Engineer: The target is a chemoreceptor zinc-binding domain-containing protein from Pseudomonadota, and the binder is a small designed protein.
Target sequence: MYAAHKGKYLLLLHFKLHHQLDWEENMNLDTWIDLLLKGEEAPLPMPKEELVLGGLPIDEAIKAHIAWRENWFQALREHNLTNYGCEQVSADNRCKVGQWIYGPGTEYHNYPEYELLRKKHAEFHQCAGEAVRLHEKGYFAEAIVITKRTLPELSSKVGHSFADLLEAVHNEPNKVDA
Starting binder sequence: MSELKRELAEIFEKAYKVLMRAKKSNGGGGADREIRKELRKIREAIAELAEDHSPADFYDALSDRSAELLYIAFKIVK

In silico complex, binder last:
Amino acid sequence: MYAAHKGKYLLLLHFKLHHQLDWEENMNLDTWIDLLLKGEEAPLPMPKEELVLGGLPIDEAIKAHIAWRENWFQALREHNLTNYGCEQVSADNRCKVGQWIYGPGTEYHNYPEYELLRKKHAEFHQCAGEAVRLHEKGYFAEAIVITKRTLPELSSKVGHSFADLLEAVHNEPNKVDA
Amino acid sequence: MSELKRELAEIFEKAYKVLMRAKKSNGGGGADREIRKELRKIREAIAELAEDHSPADFYDALSDRSAELLYIAFKIVK
Repeated sequence: MYAAHKGKYLLLLHFKLHHQLDWEENMNLDTWIDLLLKGEEAPLPMPKEELVLGGLPIDEAIKAHIAWRENWFQALREHNLTNYGCEQVSADNRCKVGQWIYGPGTEYHNYPEYELLRKKHAEFHQCAGEAVRLHEKGYFAEAIVITKRTLPELSSKVGHSFADLLEAVHNEPNKVDA
Repeated sequence: MSELKRELAEIFEKAYKVLMRAKKSNGGGGADREIRKELRKIREAIAELAEDHSPADFYDALSDRSAELLYIAFKIVK
């Protein structure tokens, strides 16, 4: 029974090592993050199980963040701010990434990379809220600068902060405070 | 080409010329003040133009290059 379980587990690990469909050794984490931020498909930079933080797959986090930004900008374009008012947008705790940061992600509070991630994500929401405020005043030129320059830059910092935290956790897993 | 895109192109041509003058100027209080004043007028012209258009039309008329020029210009005004 235990031997069959152990053999099945080793077979699964062996299967993953032989099936390069899941990941490629020449794909690095930073490049993979950049591709996800662009909405592009990319080979994994490591086995899928290693790309999870506190129950959150990093690719799902980044995709959810990009989808939020796209839906937010569409709401501005349509002037339909029922779910994207300035106060709601400025809050960094309602989106999927924010719910993780202030929920399961808190087990990483001893990593400086967690605090940097939290700060960049909060800064993203603050700037998005400022864009809503400018939009409501008719300052669309300033709002579009935030949308096309400031927010993509902050999204990149958020995505790479996830990568930095993942690497820190892999290197020093004993700092996790479950 | 839409009338909004044409009007925006004229405004951005003016903004570009003002920024090129700012680059050639090596400072000087009067020149800096005039450049900031011109950039503020450009900012307000864009805001006035936006009053007559839907947000969707206005945001779609602004290119990535236009957003970059405005980013640089607004840093100078501040």
Every structure here is a computed model, and whether an edit helps or hurts binding is likewise a computed prediction that no measurement has confirmed. The first candidate carries A50F, in helix 2 of the binder. It swaps a methyl group for a large aromatic ring. How does it compare with the starting design?

Analyst: It ranks lower, so the starting design stays the incumbent. In the incumbent, the binder's A50 lies against target F140. The model doesn't place the new F50 with confidence, so its contacts can't explain the result. Size is a reasonable suspect: a full ring may be too much where a methyl group already sits against the target.

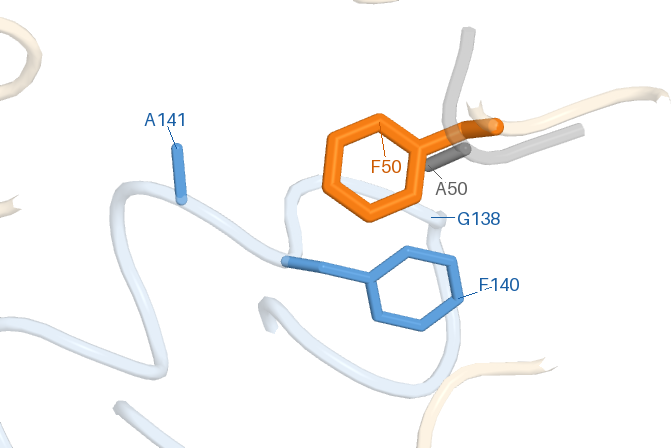
Binder edit A50F in close-up, with the old side chain in gray, the new one in orange and target residues G138, F140 and A141 in blue. These views use one predicted model apiece and draw its polar contacts as dashes; the text follows the consensus of the predictions, so the two can differ.

Engineer: Next is D60W, in helix 3. A small, negatively charged side chain becomes a large, neutral, aromatic one.

Analyst: Computed binding goes down by a large margin, and the edit is dropped. D60 forms a salt bridge with target R77. Tryptophan has no charge to offer that arginine, which probably accounts for much of the loss. Where the new ring goes is uncertain in the model.

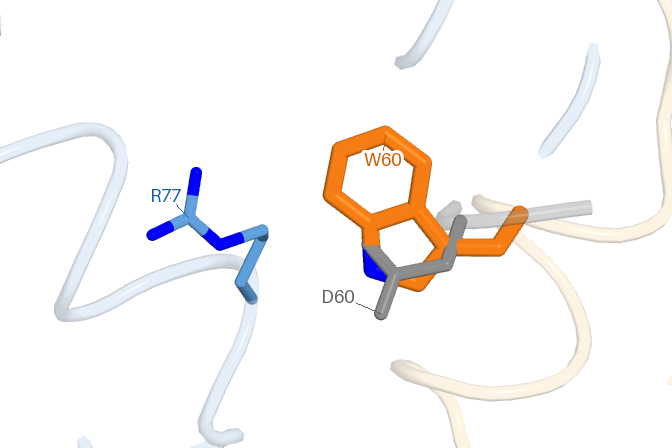
Close-up of binder edit D60W beside target residue R77.

Engineer: A56D is also in helix 3. It puts a charged side chain where there was only a methyl group. Does the incumbent change?

Analyst: No, the candidate ranks lower. A56 rests against target R77, and the two residues also share a hydrogen bond between their backbones. An acid near an arginine might sound attractive, yet the prediction goes the other way. The pose of D56 is too uncertain to show why. Perhaps the spot simply suits a small, nonpolar side chain better than a larger, charged one.

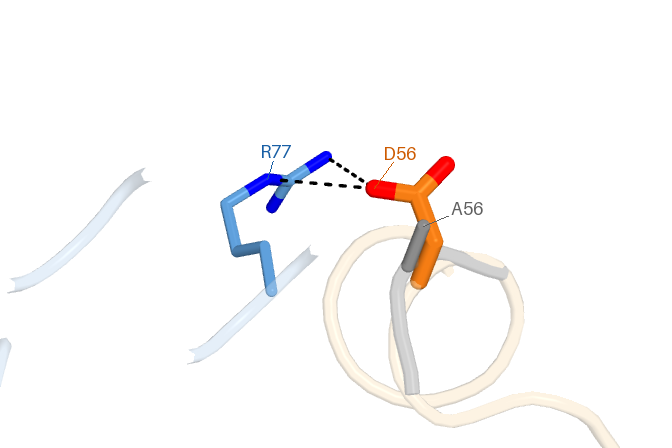
Close-up of binder edit A56D beside target residue R77.

Engineer: Back in helix 2, I46M trades a branched nonpolar side chain for a longer, more flexible one.

Analyst: The two are level, and the incumbent keeps I46. That isoleucine packs against target A141, while M46 makes no lasting contact with the target. The binder's Y59 also loses its contact with target A143. Since the ranking hardly moves, the I46 contact seems to contribute little by itself.

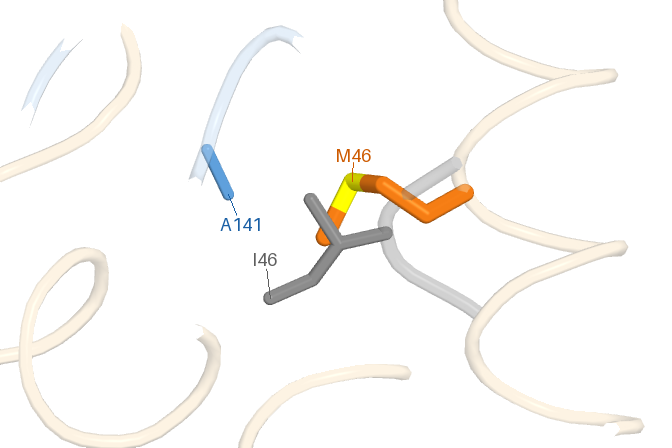
Close-up of binder edit I46M beside target residue A141.

Engineer: A67F is in helix 4, and again a methyl group gives way to an aromatic ring.

Analyst: Computed binding stays about where it was, so the edit isn't carried forward. A67 sits against target K148. F67 moves off it and only grazes target V145. Elsewhere, the binder's D64 loses its salt bridge with K148, while the binder's E44 gains a hydrogen bond to target Y139. Those changes may offset each other, though the contacts can't prove it.

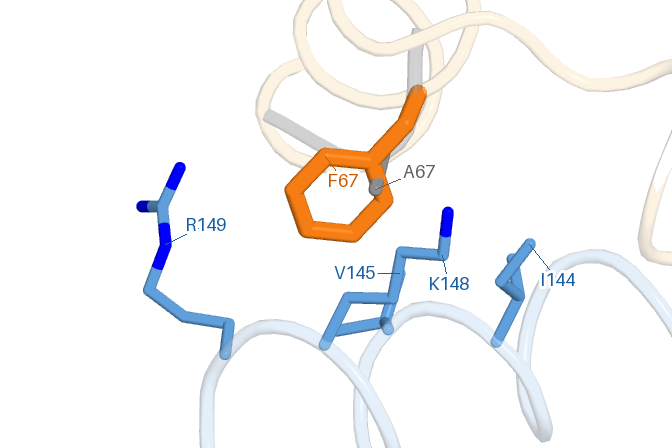
Close-up of binder edit A67F with target residues I144, V145, K148 and R149.

Engineer: One position along, E68Y replaces a negative charge with a neutral aromatic ring that carries a hydroxyl.

Analyst: This candidate ranks lower, and E68 stays. What's striking is that the new side chain touches the target more: E68 makes only slight contact with target R149, whereas Y68 packs against it. Meanwhile the binder's F74 loses its contact with target A141. Giving up a negative charge near a positive arginine is a likely cost, and the extra contact doesn't appear to repay it.

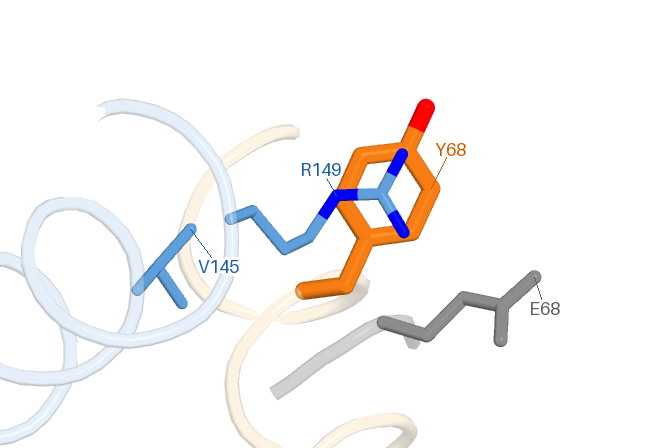
Close-up of binder edit E68Y with target residues V145 and R149.

Engineer: L62I is in the loop between helices 3 and 4. The two side chains have the same atoms, but isoleucine branches right next to the backbone.

Analyst: It ranks far higher and becomes the new incumbent. Both side chains pack against target I144. With I62, though, the backbones of binder residues 62 and 59 each gain a hydrogen bond to target K148, and the binder's L70 now packs against target V145. There are losses too: P55 leaves target R77, Y59 leaves target A143, and D64 gives up its salt bridge with K148. The branch beside the backbone may help the loop settle into a shape that allows the new hydrogen bonds.

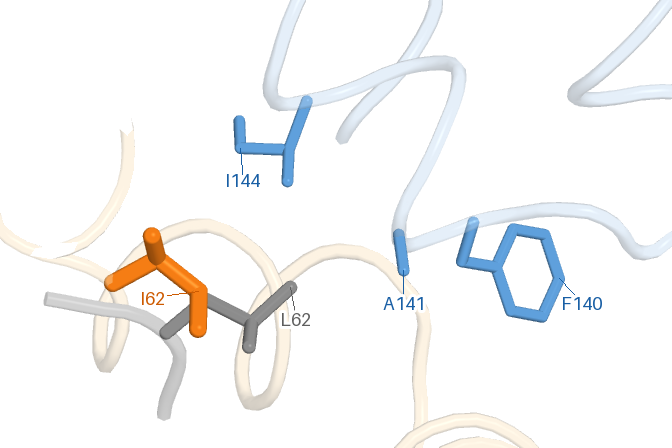
Close-up of binder edit L62I with target residues F140, A141 and I144.

Engineer: With I62 in place, the next candidate carries Y59L in helix 3. The side chain stays largely nonpolar but loses both its ring and its hydroxyl.

Analyst: Computed binding drops sharply, and Y59 stays. In the incumbent, Y59 packs against target F73, L76, R77, H135, F140 and I144. It also hydrogen-bonds to H135, and its backbone bonds to K148. The model can't settle on a pose for L59. Leucine is greasy enough for such a site but has no flat ring to spread across it, and that is the likelier problem.

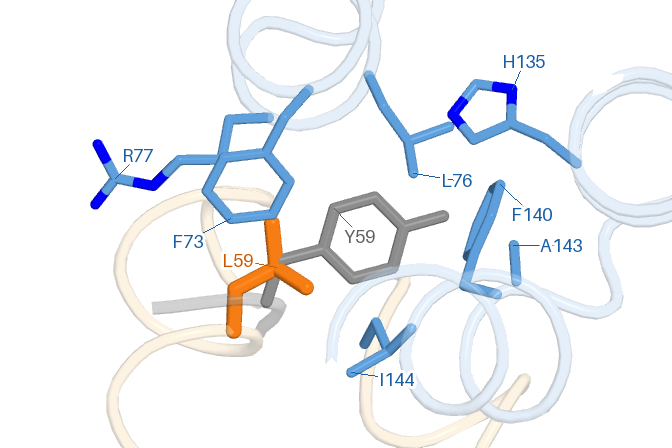
Close-up of binder edit Y59L with target residues F73, L76, R77, H135, F140, A143 and I144.

Engineer: D60Q keeps a polar side chain at position 60 but takes away the charge.

Analyst: It ranks far lower, so the incumbent stands. The salt bridge from D60 to target R77 is gone, and Q60 finds no stable contact of its own. A56 also comes away from R77, the backbone hydrogen bond from Y59 to K148 disappears, and E68 leaves target R149. The binder's D64 and A67 both pick up contacts with K148, but that isn't enough. Polarity without charge looks like a poor substitute here.

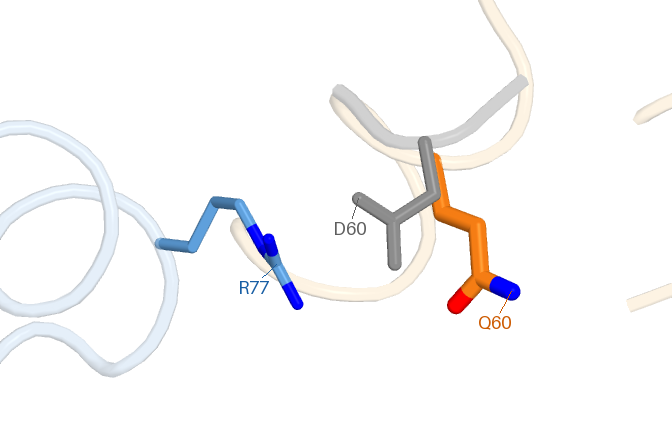
Close-up of binder edit D60Q beside target residue R77.

Engineer: D60W returns, this time on the incumbent that carries I62. Does the new background alter the answer?

Analyst: It doesn't: the candidate again ranks far lower, and D60 remains. The salt bridge with target R77 is replaced by a tryptophan whose position the model leaves unclear. The same result in two backgrounds fits the idea that this site needs a negative charge.

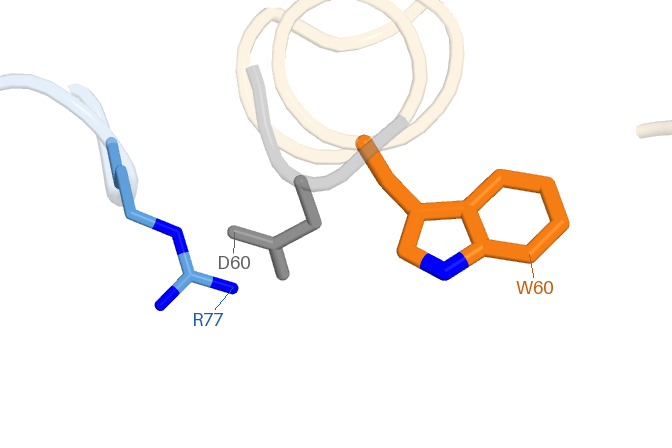
Close-up of binder edit D60W, made in the I62 background, beside target residue R77.

Engineer: L70F is in helix 4. It exchanges one nonpolar side chain for a bulkier, aromatic one.

Analyst: Predicted affinity falls a long way, and the edit is rejected. L70 packs against target V145, but F70 holds no steady contact with the target. The binder's I46 does gain contact with target A141, and D64 regains its salt bridge with K148, yet neither rescues the candidate. Both side chains are nonpolar, so the ring's different size and shape is the more plausible cause.

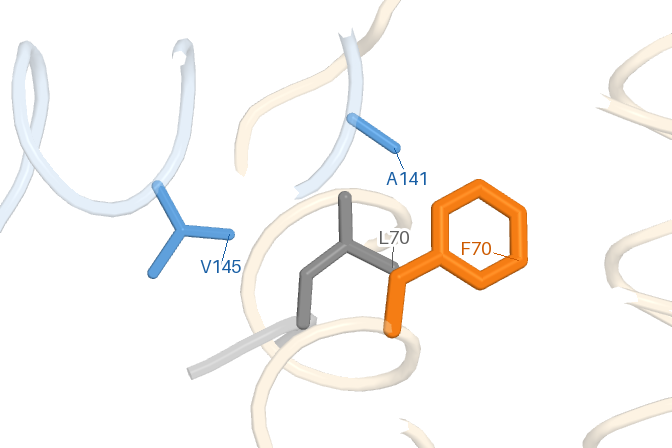
Close-up of binder edit L70F with target residues A141 and V145.

Engineer: D60N is the closest match in size to aspartate, with an amide in place of the acid.

Analyst: Even so, it ranks far lower, and the incumbent is unchanged. N60 only brushes target R77 where D60 forms a salt bridge. The binder's A56 leaves R77, and Y59 loses both its packing on target F73 and its backbone hydrogen bond to K148. D64 and A67 gain contacts with K148, as they do with Q60. Because asparagine is nearly the same size, the missing charge stands out as the likely reason.

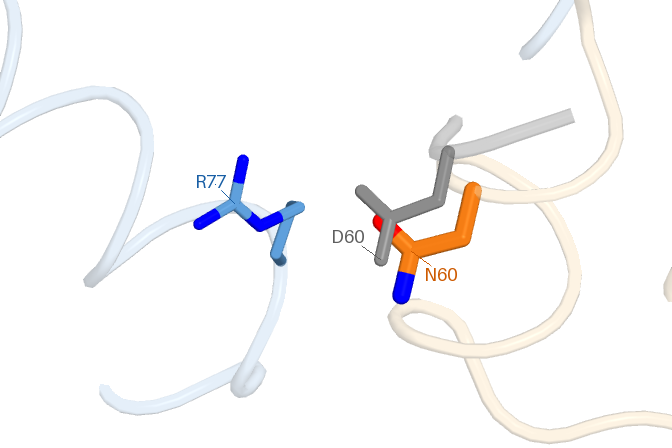
Close-up of binder edit D60N beside target residue R77.

Engineer: R43A, in helix 2, cuts a long, positively charged side chain back to a methyl group.

Analyst: There is no real change in rank, and R43 stays. This arginine packs against target E142 and forms a salt bridge with it, while A43 only just reaches target A141. Neighbors shift as well: I46 gains A141, F58 gains I144, and P55 trades F140 for R77, while Y59 loses L76 and R77. In these predictions, the salt bridge at position 43 seems to be worth little overall.

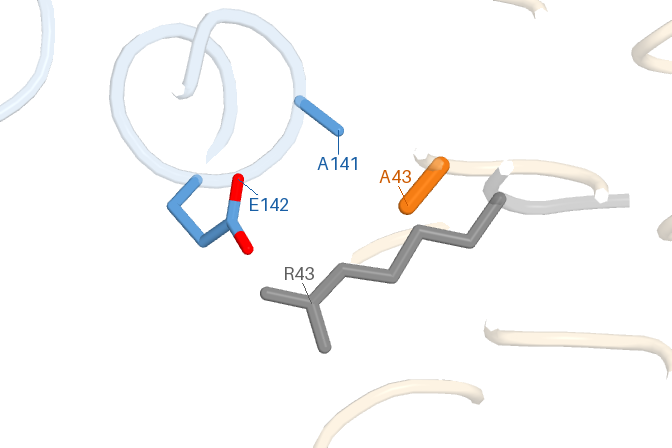
Close-up of binder edit R43A with target residues A141 and E142.

Engineer: I62V goes back to the loop. Valine is one carbon shorter but also branches next to the backbone.

Analyst: The candidate matches the incumbent, which keeps I62. V62 still packs against target I144, and its backbone still hydrogen-bonds to target K148. Around it, P55 and Y59 lose contact with F140, while I46, F58 and Y59 gain contacts with A141, I144 and A143 respectively. Valine shares isoleucine's branching, which may be why so little is lost.

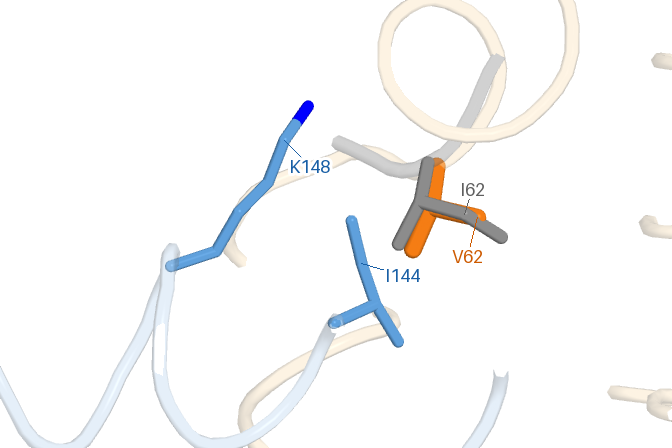
Close-up of binder edit I62V with target residues I144 and K148.

Engineer: F58Q, in helix 3, replaces a nonpolar aromatic ring with a polar, uncharged chain.

Analyst: Computed binding goes down steeply, and F58 is retained. The phenylalanine packs against target F140 and A141; Q58 keeps only F140. The binder's I46 and P55 find some new contacts, but P55 loses F140 and R43 no longer packs against E142. A polar amide is probably a poor match for this largely nonpolar patch.

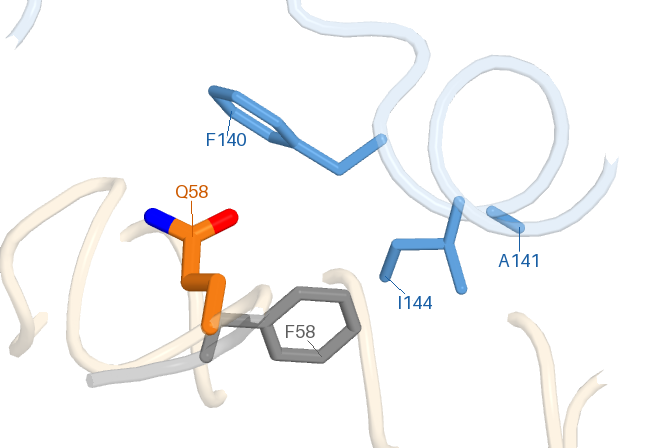
Close-up of binder edit F58Q with target residues F140, A141 and I144.

Engineer: R43E reverses the charge at position 43 instead of just removing it.

Analyst: It ranks level with the incumbent, so R43 is kept. The salt bridge with target E142 is lost, and E43 now places a negative charge close to that same negative residue. A penalty would be expected, but none shows up, and the contacts don't say why. It does agree with R43A: the charge at 43 has little predicted influence.

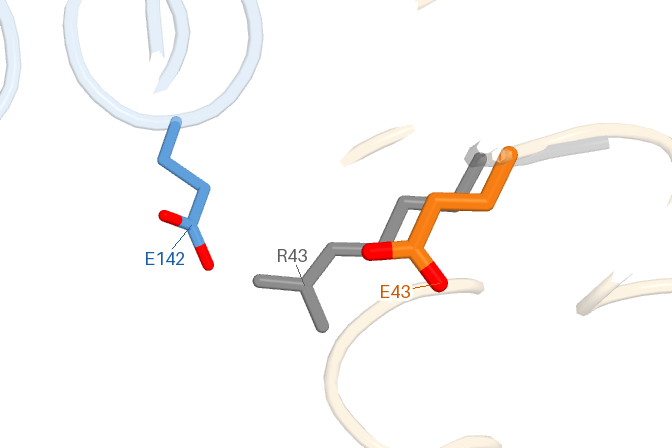
Close-up of binder edit R43E beside target residue E142.

Engineer: Y59F keeps the aromatic ring in helix 3 and removes only the hydroxyl.

Analyst: This one ranks higher, and F59 joins I62 in the new incumbent. The gain comes despite a shorter list of contacts. F59 packs against target L76, R77 and I144, but gives up F73, H135 and F140, along with both hydrogen bonds, to H135 and to K148. Elsewhere, the binder's E44 hydrogen-bonds to target Y139, A47 packs against Y139, and P55 reaches target H79, while F74 leaves A141. Taken with Y59L, the result suggests that the ring matters and the hydroxyl is dispensable.

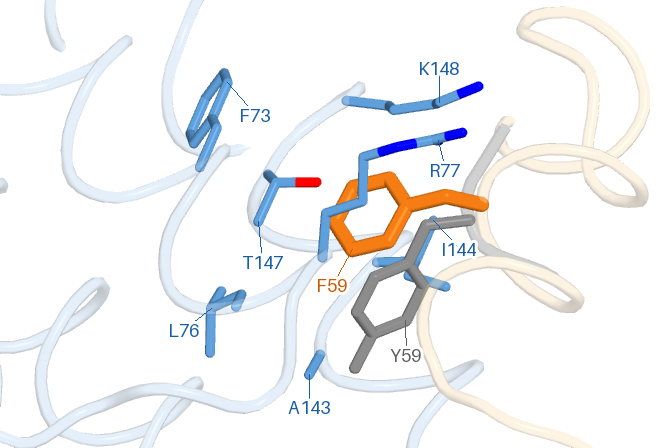
Close-up of binder edit Y59F with target residues F73, L76, R77, A143, I144, T147 and K148.

Engineer: Which design stands at the end, and how does it differ from the start?

Analyst: The overall best carries two edits, L62I and Y59F, and it ranks far higher than the starting design. The model is confident about its interface.
Final binder sequence: MSELKRELAEIFEKAYKVLMRAKKSNGGGGADREIRKELRKIREAIAELAEDHSPADFFDAISDRSAELLYIAFKIVK

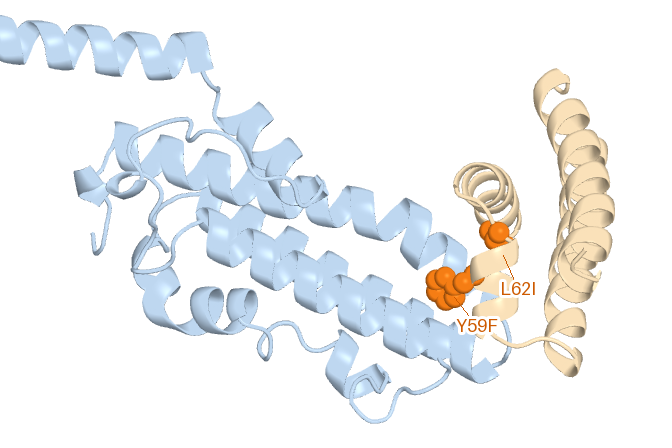
The whole final complex, with the target in pale blue, the binder in pale orange and the side chains that differ from the start shown as orange spheres.

Engineer: What, then, does this target want from a binder?

Analyst: The predictions favor a nonpolar, partly aromatic face with a negative charge at its edge. Helix 3 carries much of it. Position 60 should be aspartate, facing target R77; tryptophan, glutamine and asparagine all rank far lower there, and glutamate is untested. Position 59 wants an aromatic ring against target L76, R77 and I144, with phenylalanine favored over tyrosine and leucine a poor choice. Position 58 should stay phenylalanine, against F140, A141 and I144, rather than turn polar.

In the loop, position 62 favors a side chain branched next to the backbone: isoleucine and valine rank alike, and isoleucine ranks far above leucine. In helix 4, leucine at 70 suits target V145 better than phenylalanine does, and glutamate at 68 is preferred over tyrosine near target R149.

Keep positions 50 and 56 small, with the caution that each rests on a single edit whose pose is unclear. Positions 43, 46 and 67 tolerate the changes tried, so they look like freer places to vary. The broader lesson is to avoid judging an edit by its contact count: Y68 gains contact and ranks lower, while F59 loses contacts and ranks higher.